# Design review: an antibody Fv against HndB

The target is NADP-reducing hydrogenase subunit HndB from a Prolixibacteraceae bacterium.

Target sequence, possibly one domain of the protein (residues written without a prefix): MQVKVAMATCGIASGAKNVMDFFVRELPKRGIGAVVTQTGCMGYCFAEPTVEITIPGKDPIVFGYVDPAKADEIIERYIKQGELVDGIIPQNYNTITNTD

Starting Fv (heavy chain H: and light chain L:, each numbered sequentially): VH: EVQLQESGPGLVKPSETLSLTCTVSGDSISNHNWNWIRQPPGRALEWMGYISPGGGTAYSLSLRSRITISRDTSKNQYSLRLSSVTAADTAMYYCALFELSHLAMAYWGQGTTVTVSS VL: DIVLTQSPSSLSASVGDRVTITCRASESSSILNQNLLHWFQQKPGKAPKLLIYLADNLESGVPSRFSGSGSGTDFTLTISSLQPEDFATYYCQQLHRSTATFGQGTKLEIK

Backbone model:
Amino acid sequence: MQVKVAMATCGIASGAKNVMDFFVRELPKRGIGAVVTQTGCMGYCFAEPTVEITIPGKDPIVFGYVDPAKADEIIERYIKQGELVDGIIPQNYNTITNTD
Amino acid sequence: EVQLQESGPGLVKPSETLSLTCTVSGDSISNHNWNWIRQPPGRALEWMGYISPGGGTAYSLSLRSRITISRDTSKNQYSLRLSSVTAADTAMYYCALFELSHLAMAYWGQGTTVTVSS
Amino acid sequence: DIVLTQSPSSLSASVGDRVTITCRASESSSILNQNLLHWFQQKPGKAPKLLIYLADNLESGVPSRFSGSGSGTDFTLTISSLQPEDFATYYCQQLHRSTATFGQGTKLEIK
């Protein structure tokens, strides 16, 4: 599992550091094996802080407007239970998934 | 339903500071990216800048030296200050919410007119 | 600096006509294969209203006679059968990194 936090200048100003620190602290505490990394600007400045979550075998999902409270909801509902929570940035994949 | 309402003085003297406030209801100011846009009479829309959920700001290049956007989360308001105004700053001023699901400014206030005149 | 150029700057058309408005951006802008290009309608004395988002998605409550197309730097707004209430000025808008830019607008008059 991968968690990527956008950490360009605009992302840092939007609170991305606090979000990254939350994932780094809470994922191991909750028994979740994940690699948490930072990335440069993803181009989502209007939607920052942004977090990309990749569950093994699934397409990445990017969440916007993430703060620690939203990060907690993402862990408990999306990561643990597979529920789609509010805050997903629209995507147009080149490869069609069978999520119809 | 989210609603936005602009307020502030309709008349500002040249060289002074234009100051406007956007009052938000139906959601928290801390949950979205909030924008200011203006439109001079008979002219195109001009994006001015935003304030992010974390409080960071971004401004248009042409206004960057004169603009400040700030917020008061306790009042659920965000504000615009534009210093050293001239007649060219006479416009309708709008506040707008950036909607994450659309990556677009989907909710706008009704606008408020500011005239810069002696 | 991003520049958006709309064509035409103004036009007149009759009820029932098919109308096409174009927007050309000086640079492309996309995220996750989504073009960051939007269309707004503005009637006199009113705030702009979002019509089309991400180049080709119809906003809720907007009539299906409106459609958007294009990618990269060239985009089109189409009204398939013009109605009297479509009299307005239309703006394209592109998001690029932390900035937003509007086109100069297209004034549509119905005659």
């Amino acid at each position: 599992m991968q968690v990527k936090v956008a950490m360009a200048t605009c992302g840092i100003a939007s609170g991305a550091k606090n979000v990254m620190d939350f994932f780094v602290r809470e994922l191991p505490k909750r028994g979740i094996g994940a690699v948490v990394t930072q990335t440069g600007c993803m181009g989502y400045c209007f939607a920052e802080p942004t977090v990309e979550i990749t569950i093994p075998g699934k397409d990445p999902i990017v969440f916007g407007y993430v703060d620690p409270a939203k990060a907690d909801e993402i862990i408990e509902r999306y990561i643990k239970q597979g529920e789609l929570v509010d805050g997903i940035i629209p995507q147009n994949y080149n490869t069609i998934t069978n999520t119809d | 339903e989210v609603q936005l309402q602009e307020s502030g003085p309709g008349l500002v003297k040249p060289s002074e500071t234009l100051s406007l406030t956007c009052t938000v209801s139906g959601d928290s100011i801390s949950n979205h990216n909030w924008n200011w846009i203006r439109q001079p009479p008979g002219r195109a829309l001009e994006w001015m800048g935003y304030i992010s959920p974390g409080g960071g700001t971004a401004y248009s290049l042409s206004l960057r030296s004169r603009i400040t956007i700030s917020r008061d989360t306790s009042k659920n308001q965000y504000s615009l200050r534009l210093s050293s105004v001239t007649a060219a700053d006479t416009a309708m001023y709008y506040c707008a919410l950036f909607e994450l699901s659309h990556l677009a400014m989907a909710y706008w206030g009704q606008g408020t007119t500011v005239t810069v005149s002696s | 600096d991003i520049v958006l150029t709309q064509s035409p700057s103004s036009l007149s058309a009759s009820v029932g006509d098919r109308v096409t408005i174009t927007c050309r951006a000086s640079e492309s802008s996309s995220i996750l294969n989504q073009n960051l290009l939007h269309w707004f309608q503005q009637k006199p004395g009113k705030a702009p209203k979002l019509l089309i988002y991400l180049a080709d998605n119809l906003e809720s409550g907007v009539p299906s006679r409106f459609s958007g197309s294009g990618s990269g730097t060239d985009f089109t707004l189409t009204i398939s059968s013009l109605q009297p209430e479509d009299f307005a000025t239309y703006y394209c808008q592109q998001l690029h990194r932390s900035t937003a830019t509007f086109g100069q607008g297209t004034k549509l008059e119905i005659k």

Every structure and outcome here comes from computational prediction, and none has been measured in an experiment.

## Trial 1: H:H32I

The change H:H32I replaces a CDR-H1 histidine that rests against Y65 of the target. It is predicted to destabilize the complex, so the starting design remains the incumbent.

The isoleucine only grazes Y65. In addition, the backbone of H:F98 loses its hydrogen bond to Y65, and H:L100 comes away from I89. A branched aliphatic side chain may fit beside the tyrosine less well than a flat ring, unsettling the neighbouring CDR-H3.

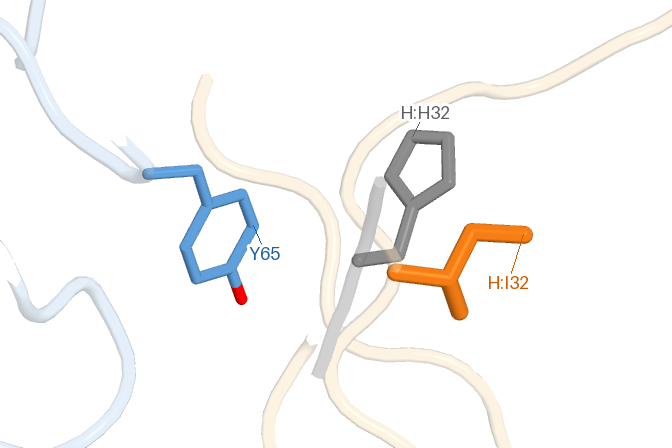
H:H32I beside Y65, with the old side chain in gray, the new one in orange and the target in blue. In every panel, a dashed line is a polar contact in that particular model; the text counts only contacts that most of the models share.

## Trial 2: H:N35G, H:L100A and L:R97K

H:L100A shortens a CDR-H3 leucine lying against A47, G64, Y65, G87 and I89. It comes with H:N35G, where the asparagine brushes F46, and L:R97K, where the arginine skims C41, G43, C45 and F46. Together they are predicted to destabilize the complex severely, and none is kept.

The variant has no reliably predicted binding position, so its contacts cannot be read. Losing a leucine that covers a broad, largely nonpolar patch is a plausible cause, although the other two changes may contribute.

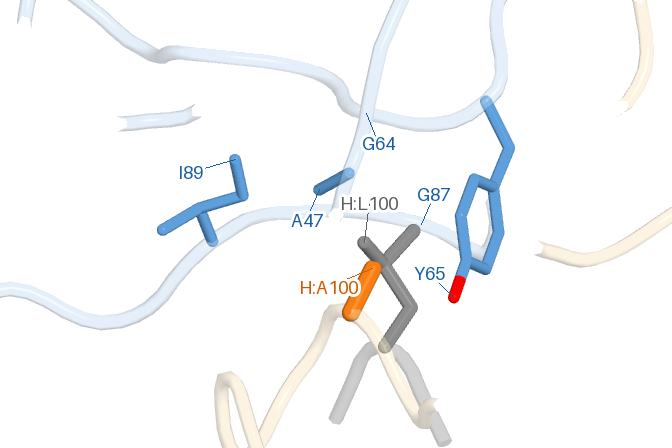
H:L100A with target residues A47, G64, Y65, G87 and I89.

## Trial 3: H:N33S, H:P53D and L:S98V

H:N33S alters an asparagine that touches both F46 and Y65, hydrogen bonding to the F46 backbone and, through its own backbone, to Y65. H:P53D replaces a proline against Y65, and L:S98V a serine against C45. The prediction is a strongly destabilized complex, and the incumbent stands.

No trustworthy arrangement of the partners emerges. Serine may be too short to bridge F46 and Y65, and aspartate would put a charge where proline offers a nonpolar surface, but the trial does not separate these possibilities from an effect of the valine.

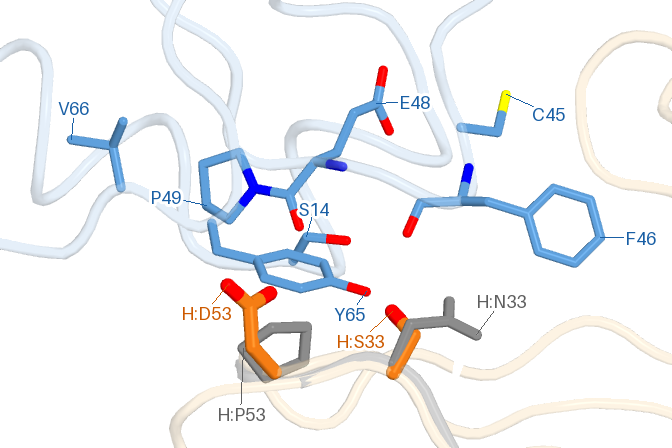
H:N33S and H:P53D overlaid on the incumbent's pose, with target residues including C45, F46 and Y65.

## Trial 4: H:Y50S and H:G55L

In CDR-H2, H:Y50S removes a tyrosine that leans on F46 and hydrogen bonds to the C45 backbone. H:G55L replaces a glycine in faint contact with A13. This pair is predicted to destabilize the complex and is dropped.

The serine scarcely reaches F46 and makes no bond to C45, while the leucine finds no lasting partner. Reduced cover for F46 is the likely cost, though the loop may also need the flexibility of glycine.

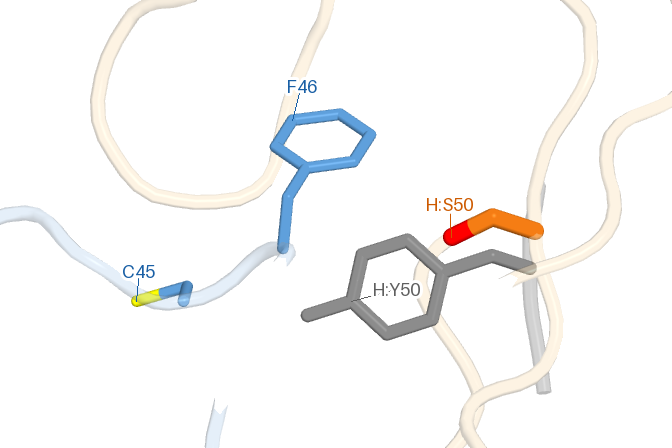
H:Y50S next to target residues C45 and F46.

## Trial 5: H:G56N, L:I31T and L:Q34H

H:G56N changes a glycine that shares a backbone hydrogen bond with A13. In CDR-L1, L:I31T replaces an isoleucine against G43 and Y44, and L:Q34H a glutamine against Q91 and N92. The combination is predicted to stabilize the complex, and all three changes enter the incumbent.

H:N56 hydrogen bonds to S14 in place of A13. L:T31 keeps the old packing and adds a hydrogen bond to Y44. L:H34 sits against Y44, P90 and Q91, bonding to Y44 and the P90 backbone, and H:L103 now reaches Y44 too. Side chains that can both pack and hydrogen bond seem to suit these exposed loops, outweighing some lost heavy-chain contacts with F46 and Y65. No single change can be credited.

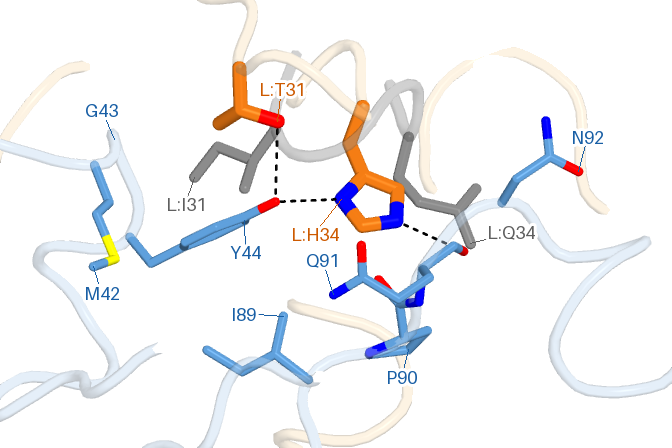
L:Q34H and L:I31T among target residues including G43, Y44, P90, Q91 and N92.

## Trial 6: H:N56L and L:H34L

H:N56L and L:H34L put leucine in place of the asparagine bonded to S14 and the histidine bonded to Y44 and the P90 backbone. The predicted effect is destabilizing, so both polar residues stay.

The leucines remain in contact, H:L56 with S14 and L:L34 with Y44, P90, Q91 and N92. However, the hydrogen bonds at both positions disappear, as does the one from L:T31 to Y44. Nonpolar contact apparently cannot replace polar chemistry at one or both sites.

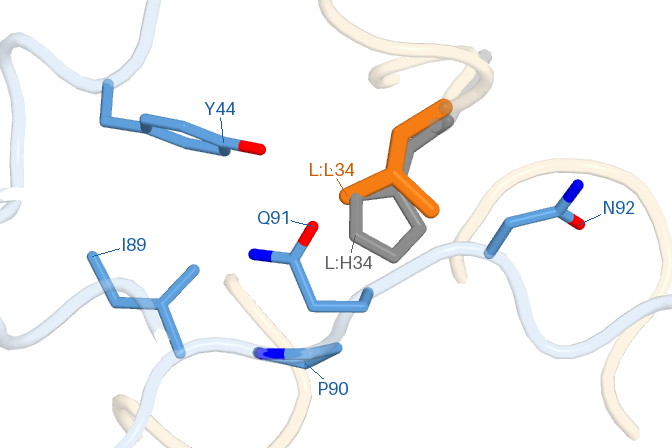
L:H34L with Y44 and the target stretch from I89 to N92.

## Trial 7: L:L32K

L:L32K replaces a leucine that touches the target in the starting design but has no consistent contact in the incumbent. Lysine here is predicted to stabilize the complex and is carried forward.

It only brushes M42, while L:T31 loses its hydrogen bond to Y44 and L:H34 its packing on that ring. These contacts do not explain the gain. A flexible, charged side chain may simply suit an exposed position better.

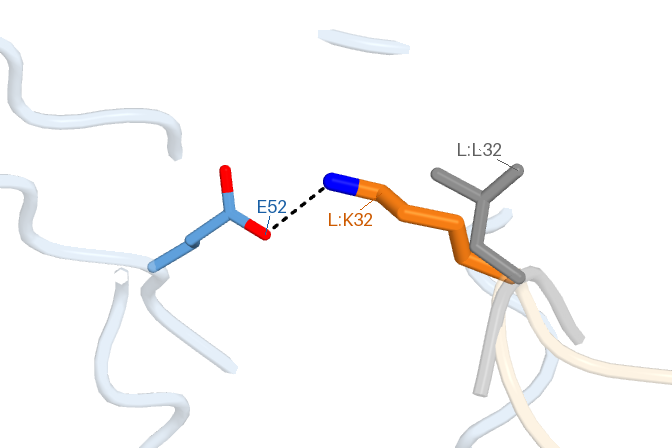
L:L32K shown with target residue E52.

## Trial 8: H:Y50H, H:F98Y and L:Y53D

H:Y50H and H:F98Y alter two rings that press on F46, and L:Y53D replaces a framework tyrosine lying against Y93. A large destabilization is predicted, leaving the incumbent as it is.

Both new rings still meet F46. The aspartate has no stable contact, and Y93 also loses its packing with L:H34 and L:L54 and its hydrogen bond to the H:S101 backbone. Regained hydrogen bonds to Y44 do not compensate. The release of Y93 may be responsible, as may the more polar surroundings of F46.

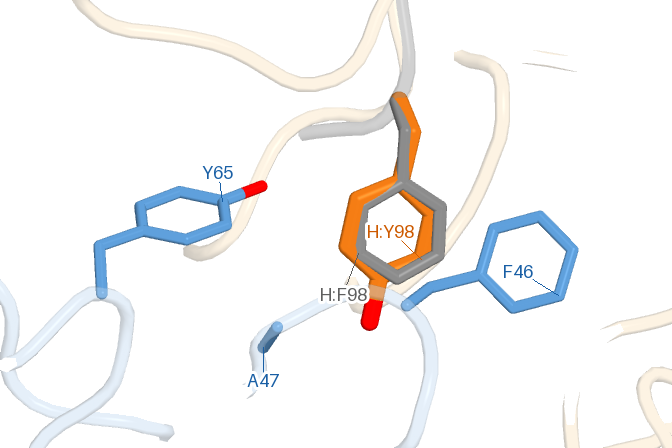
H:F98Y with target residues F46, A47 and Y65.

## Trial 9: H:E99T and L:N35Y

H:E99T in CDR-H3 and L:N35Y in CDR-L1 change residues that make no persistent contact with the target. They are predicted to stabilize the complex, and this variant becomes the incumbent.

Neither new residue engages the target steadily, and L:H34 loses its bond to the P90 backbone, so the contacts offer no explanation. Either change could act indirectly, through loop shape or the removal of a negative charge.

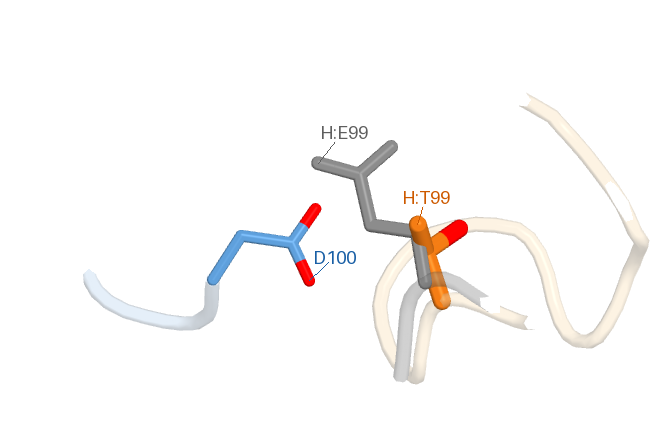
H:E99T shown with target residue D100.

## Trial 10: H:T99V

H:T99V exchanges the hydroxyl of the new threonine, which has no regular target partner, for a methyl group. The complex is predicted to be destabilized, and threonine is retained.

Valine likewise stays clear of lasting contact, and L:H34 no longer rests on Q91. Since the two side chains are similar in shape and both uncharged, the hydroxyl probably matters, perhaps for solvation or for the conformation of CDR-H3.

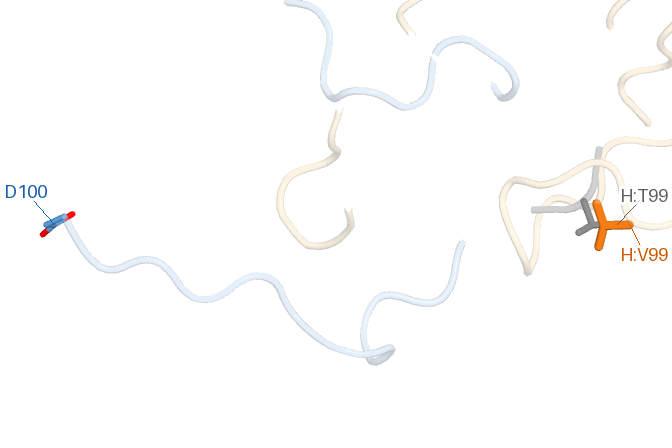
H:T99V shown with target residue D100.

## Trial 11: L:S30Y

L:S30Y puts a large aromatic residue in place of a CDR-L1 serine that lightly touches M42 and G43. It is predicted to destabilize the complex and is not adopted.

The tyrosine finds no steady partner, and the surrounding contacts shift. L:T31 bonds to the M42 backbone, L:K32 meets Y44 and L:H34 bonds to the P90 backbone, but L:N33 loses its hydrogen bond to Q91 and L:L36 leaves G43. The added bulk seems to push the loop into a less favorable arrangement.

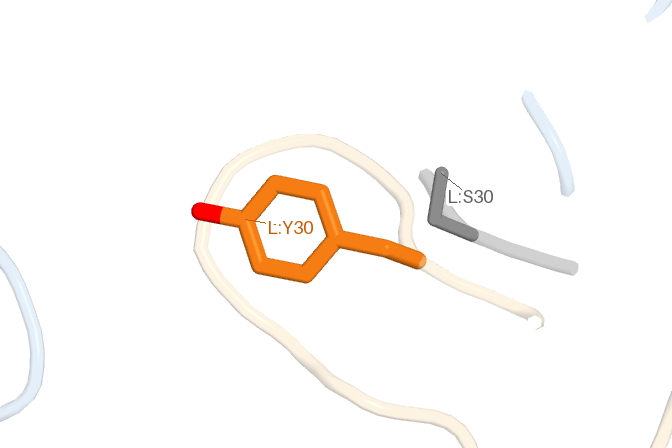
L:S30Y, with no target residue near enough to be drawn.

## Trial 12: H:P53V

H:P53V replaces the CDR-H2 proline that sits against Y65. Destabilization is predicted, so the incumbent keeps its proline.

Valine touches Y65 as well, and the contacts leave the result unexplained. The backbone restraint of proline may help hold the loop in shape.

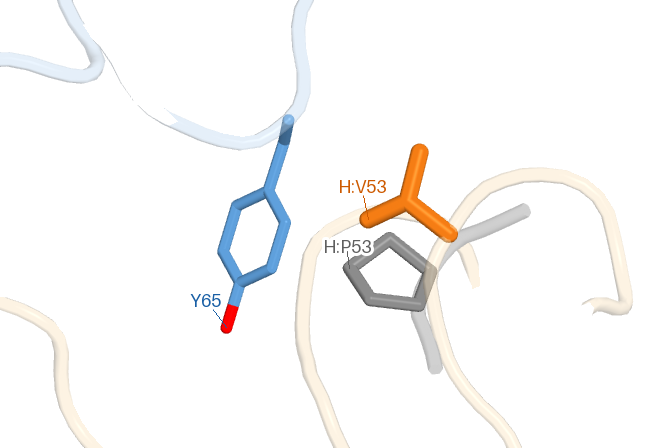
H:P53V beside target residue Y65.

## Trial 13: H:H32M, H:L100I and L:S98L

H:L100I moves the branch point of the leucine covering A47, Y65, G87 and I89. H:H32M replaces a histidine now only grazing Y65, and L:S98L a serine at the fringe of C45 and F46. The set is predicted to destabilize the complex and is discarded.

Isoleucine misses A47, and methionine remains marginal at Y65. H:N33 loses its hold on Y65, and H:M105 leaves F46. New contacts do form, joining L:L98 to C10 and C45, H:N31 to D86 and H:N56 to S14. These peripheral gains probably fail to repay the central losses, though which change causes them is unresolved.

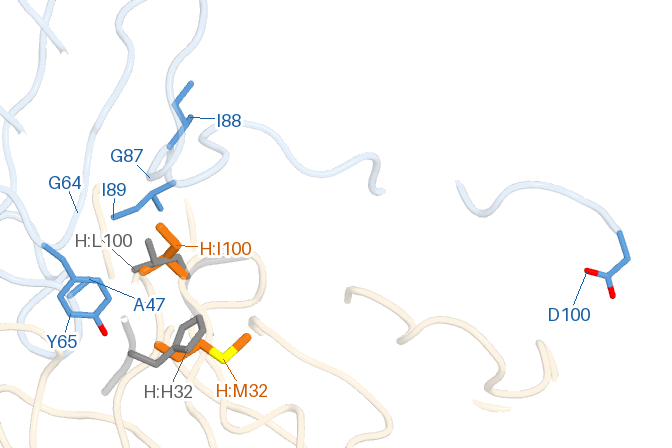
H:L100I and H:H32M with target residues including A47, Y65, G87 and I89.

## Trial 14: L:S30F

L:S30F introduces phenylalanine at the serine that skims M42 and G43. This too is predicted to destabilize the complex, and serine stays.

The ring makes no lasting contact, and the loop gains and loses the same interactions as with tyrosine. That agreement points to aromatic bulk, or the loss of serine itself, and away from the tyrosine hydroxyl.

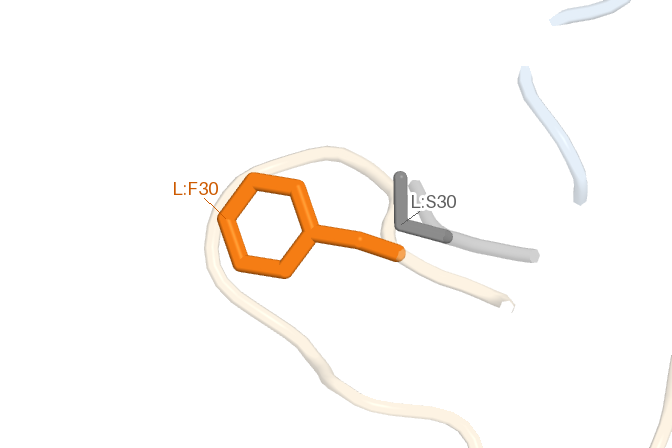
L:S30F, with no target residue within drawing range.

## Trial 15: H:L100M and L:A100T

H:L100M replaces the leucine on A47, Y65, G87 and I89, while L:A100T enlarges a CDR-L3 alanine that just reaches F46. The two are predicted to destabilize the complex greatly, and the incumbent holds.

Methionine keeps the leucine's partners and adds G64. Threonine now presses on F46, but H:M105 loses that ring and L:H34 loses its packing on Q91. Threonine may crowd the F46 site, or the flexible methionine may cost more to hold in place; the trial cannot distinguish them.

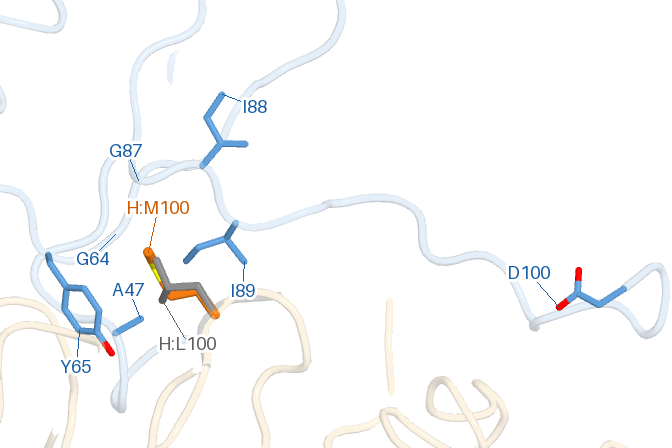
H:L100M with target residues including A47, G64, Y65, G87 and I89.

## The final design

The best design is the incumbent from trial 9, carrying H:G56N, H:E99T, L:I31T, L:L32K, L:Q34H and L:N35Y. Together these changes are predicted to stabilize the complex greatly relative to the start, and the interface is modelled with confidence.

Final sequence: VH: EVQLQESGPGLVKPSETLSLTCTVSGDSISNHNWNWIRQPPGRALEWMGYISPGGNTAYSLSLRSRITISRDTSKNQYSLRLSSVTAADTAMYYCALFTLSHLAMAYWGQGTTVTVSS VL: DIVLTQSPSSLSASVGDRVTITCRASESSSTKNHYLLHWFQQKPGKAPKLLIYLADNLESGVPSRFSGSGSGTDFTLTISSLQPEDFATYYCQQLHRSTATFGQGTKLEIK

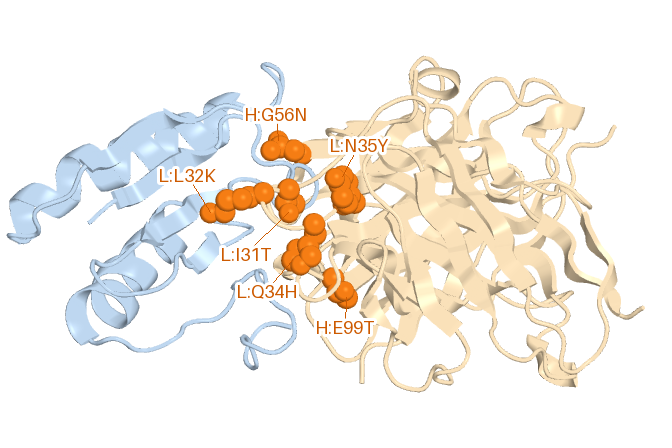
The whole final complex, with the target in pale blue, the binder in pale orange and the side chains that differ from the start as orange spheres.

## What this target wants from a binder

The predictions favor an aromatic and aliphatic enclosure for F46, formed by H:W47, H:Y50, H:F98, H:M105 and L:L95. Beside it, they favor an asparagine at H:33 linking the F46 backbone to Y65, a proline at H:53 against Y65, and a leucine at H:100 spanning A47, Y65, G87 and I89. H:L103 extends that nonpolar surface over Y44 and I89. Every variant that alters this core fares worse, although only H:P53 is tested alone and several positions are never varied.

The predicted gains come around the core, mostly from polar residues. L:T31 lies on G43 and Y44, and L:H34 joins L:N33 in hydrogen bonding to Q91. Lysine is preferred to leucine at L:32, and threonine to valine at H:99, despite little direct contact.

The predictions argue against aromatic bulk at L:30, isoleucine at H:32, and leucines at both H:56 and L:34. More tentatively, they disfavor opening or crowding the F46 site and giving up contact with Y93. Added contacts alone are a poor guide, since several variants that gain them are still predicted to form less stable complexes.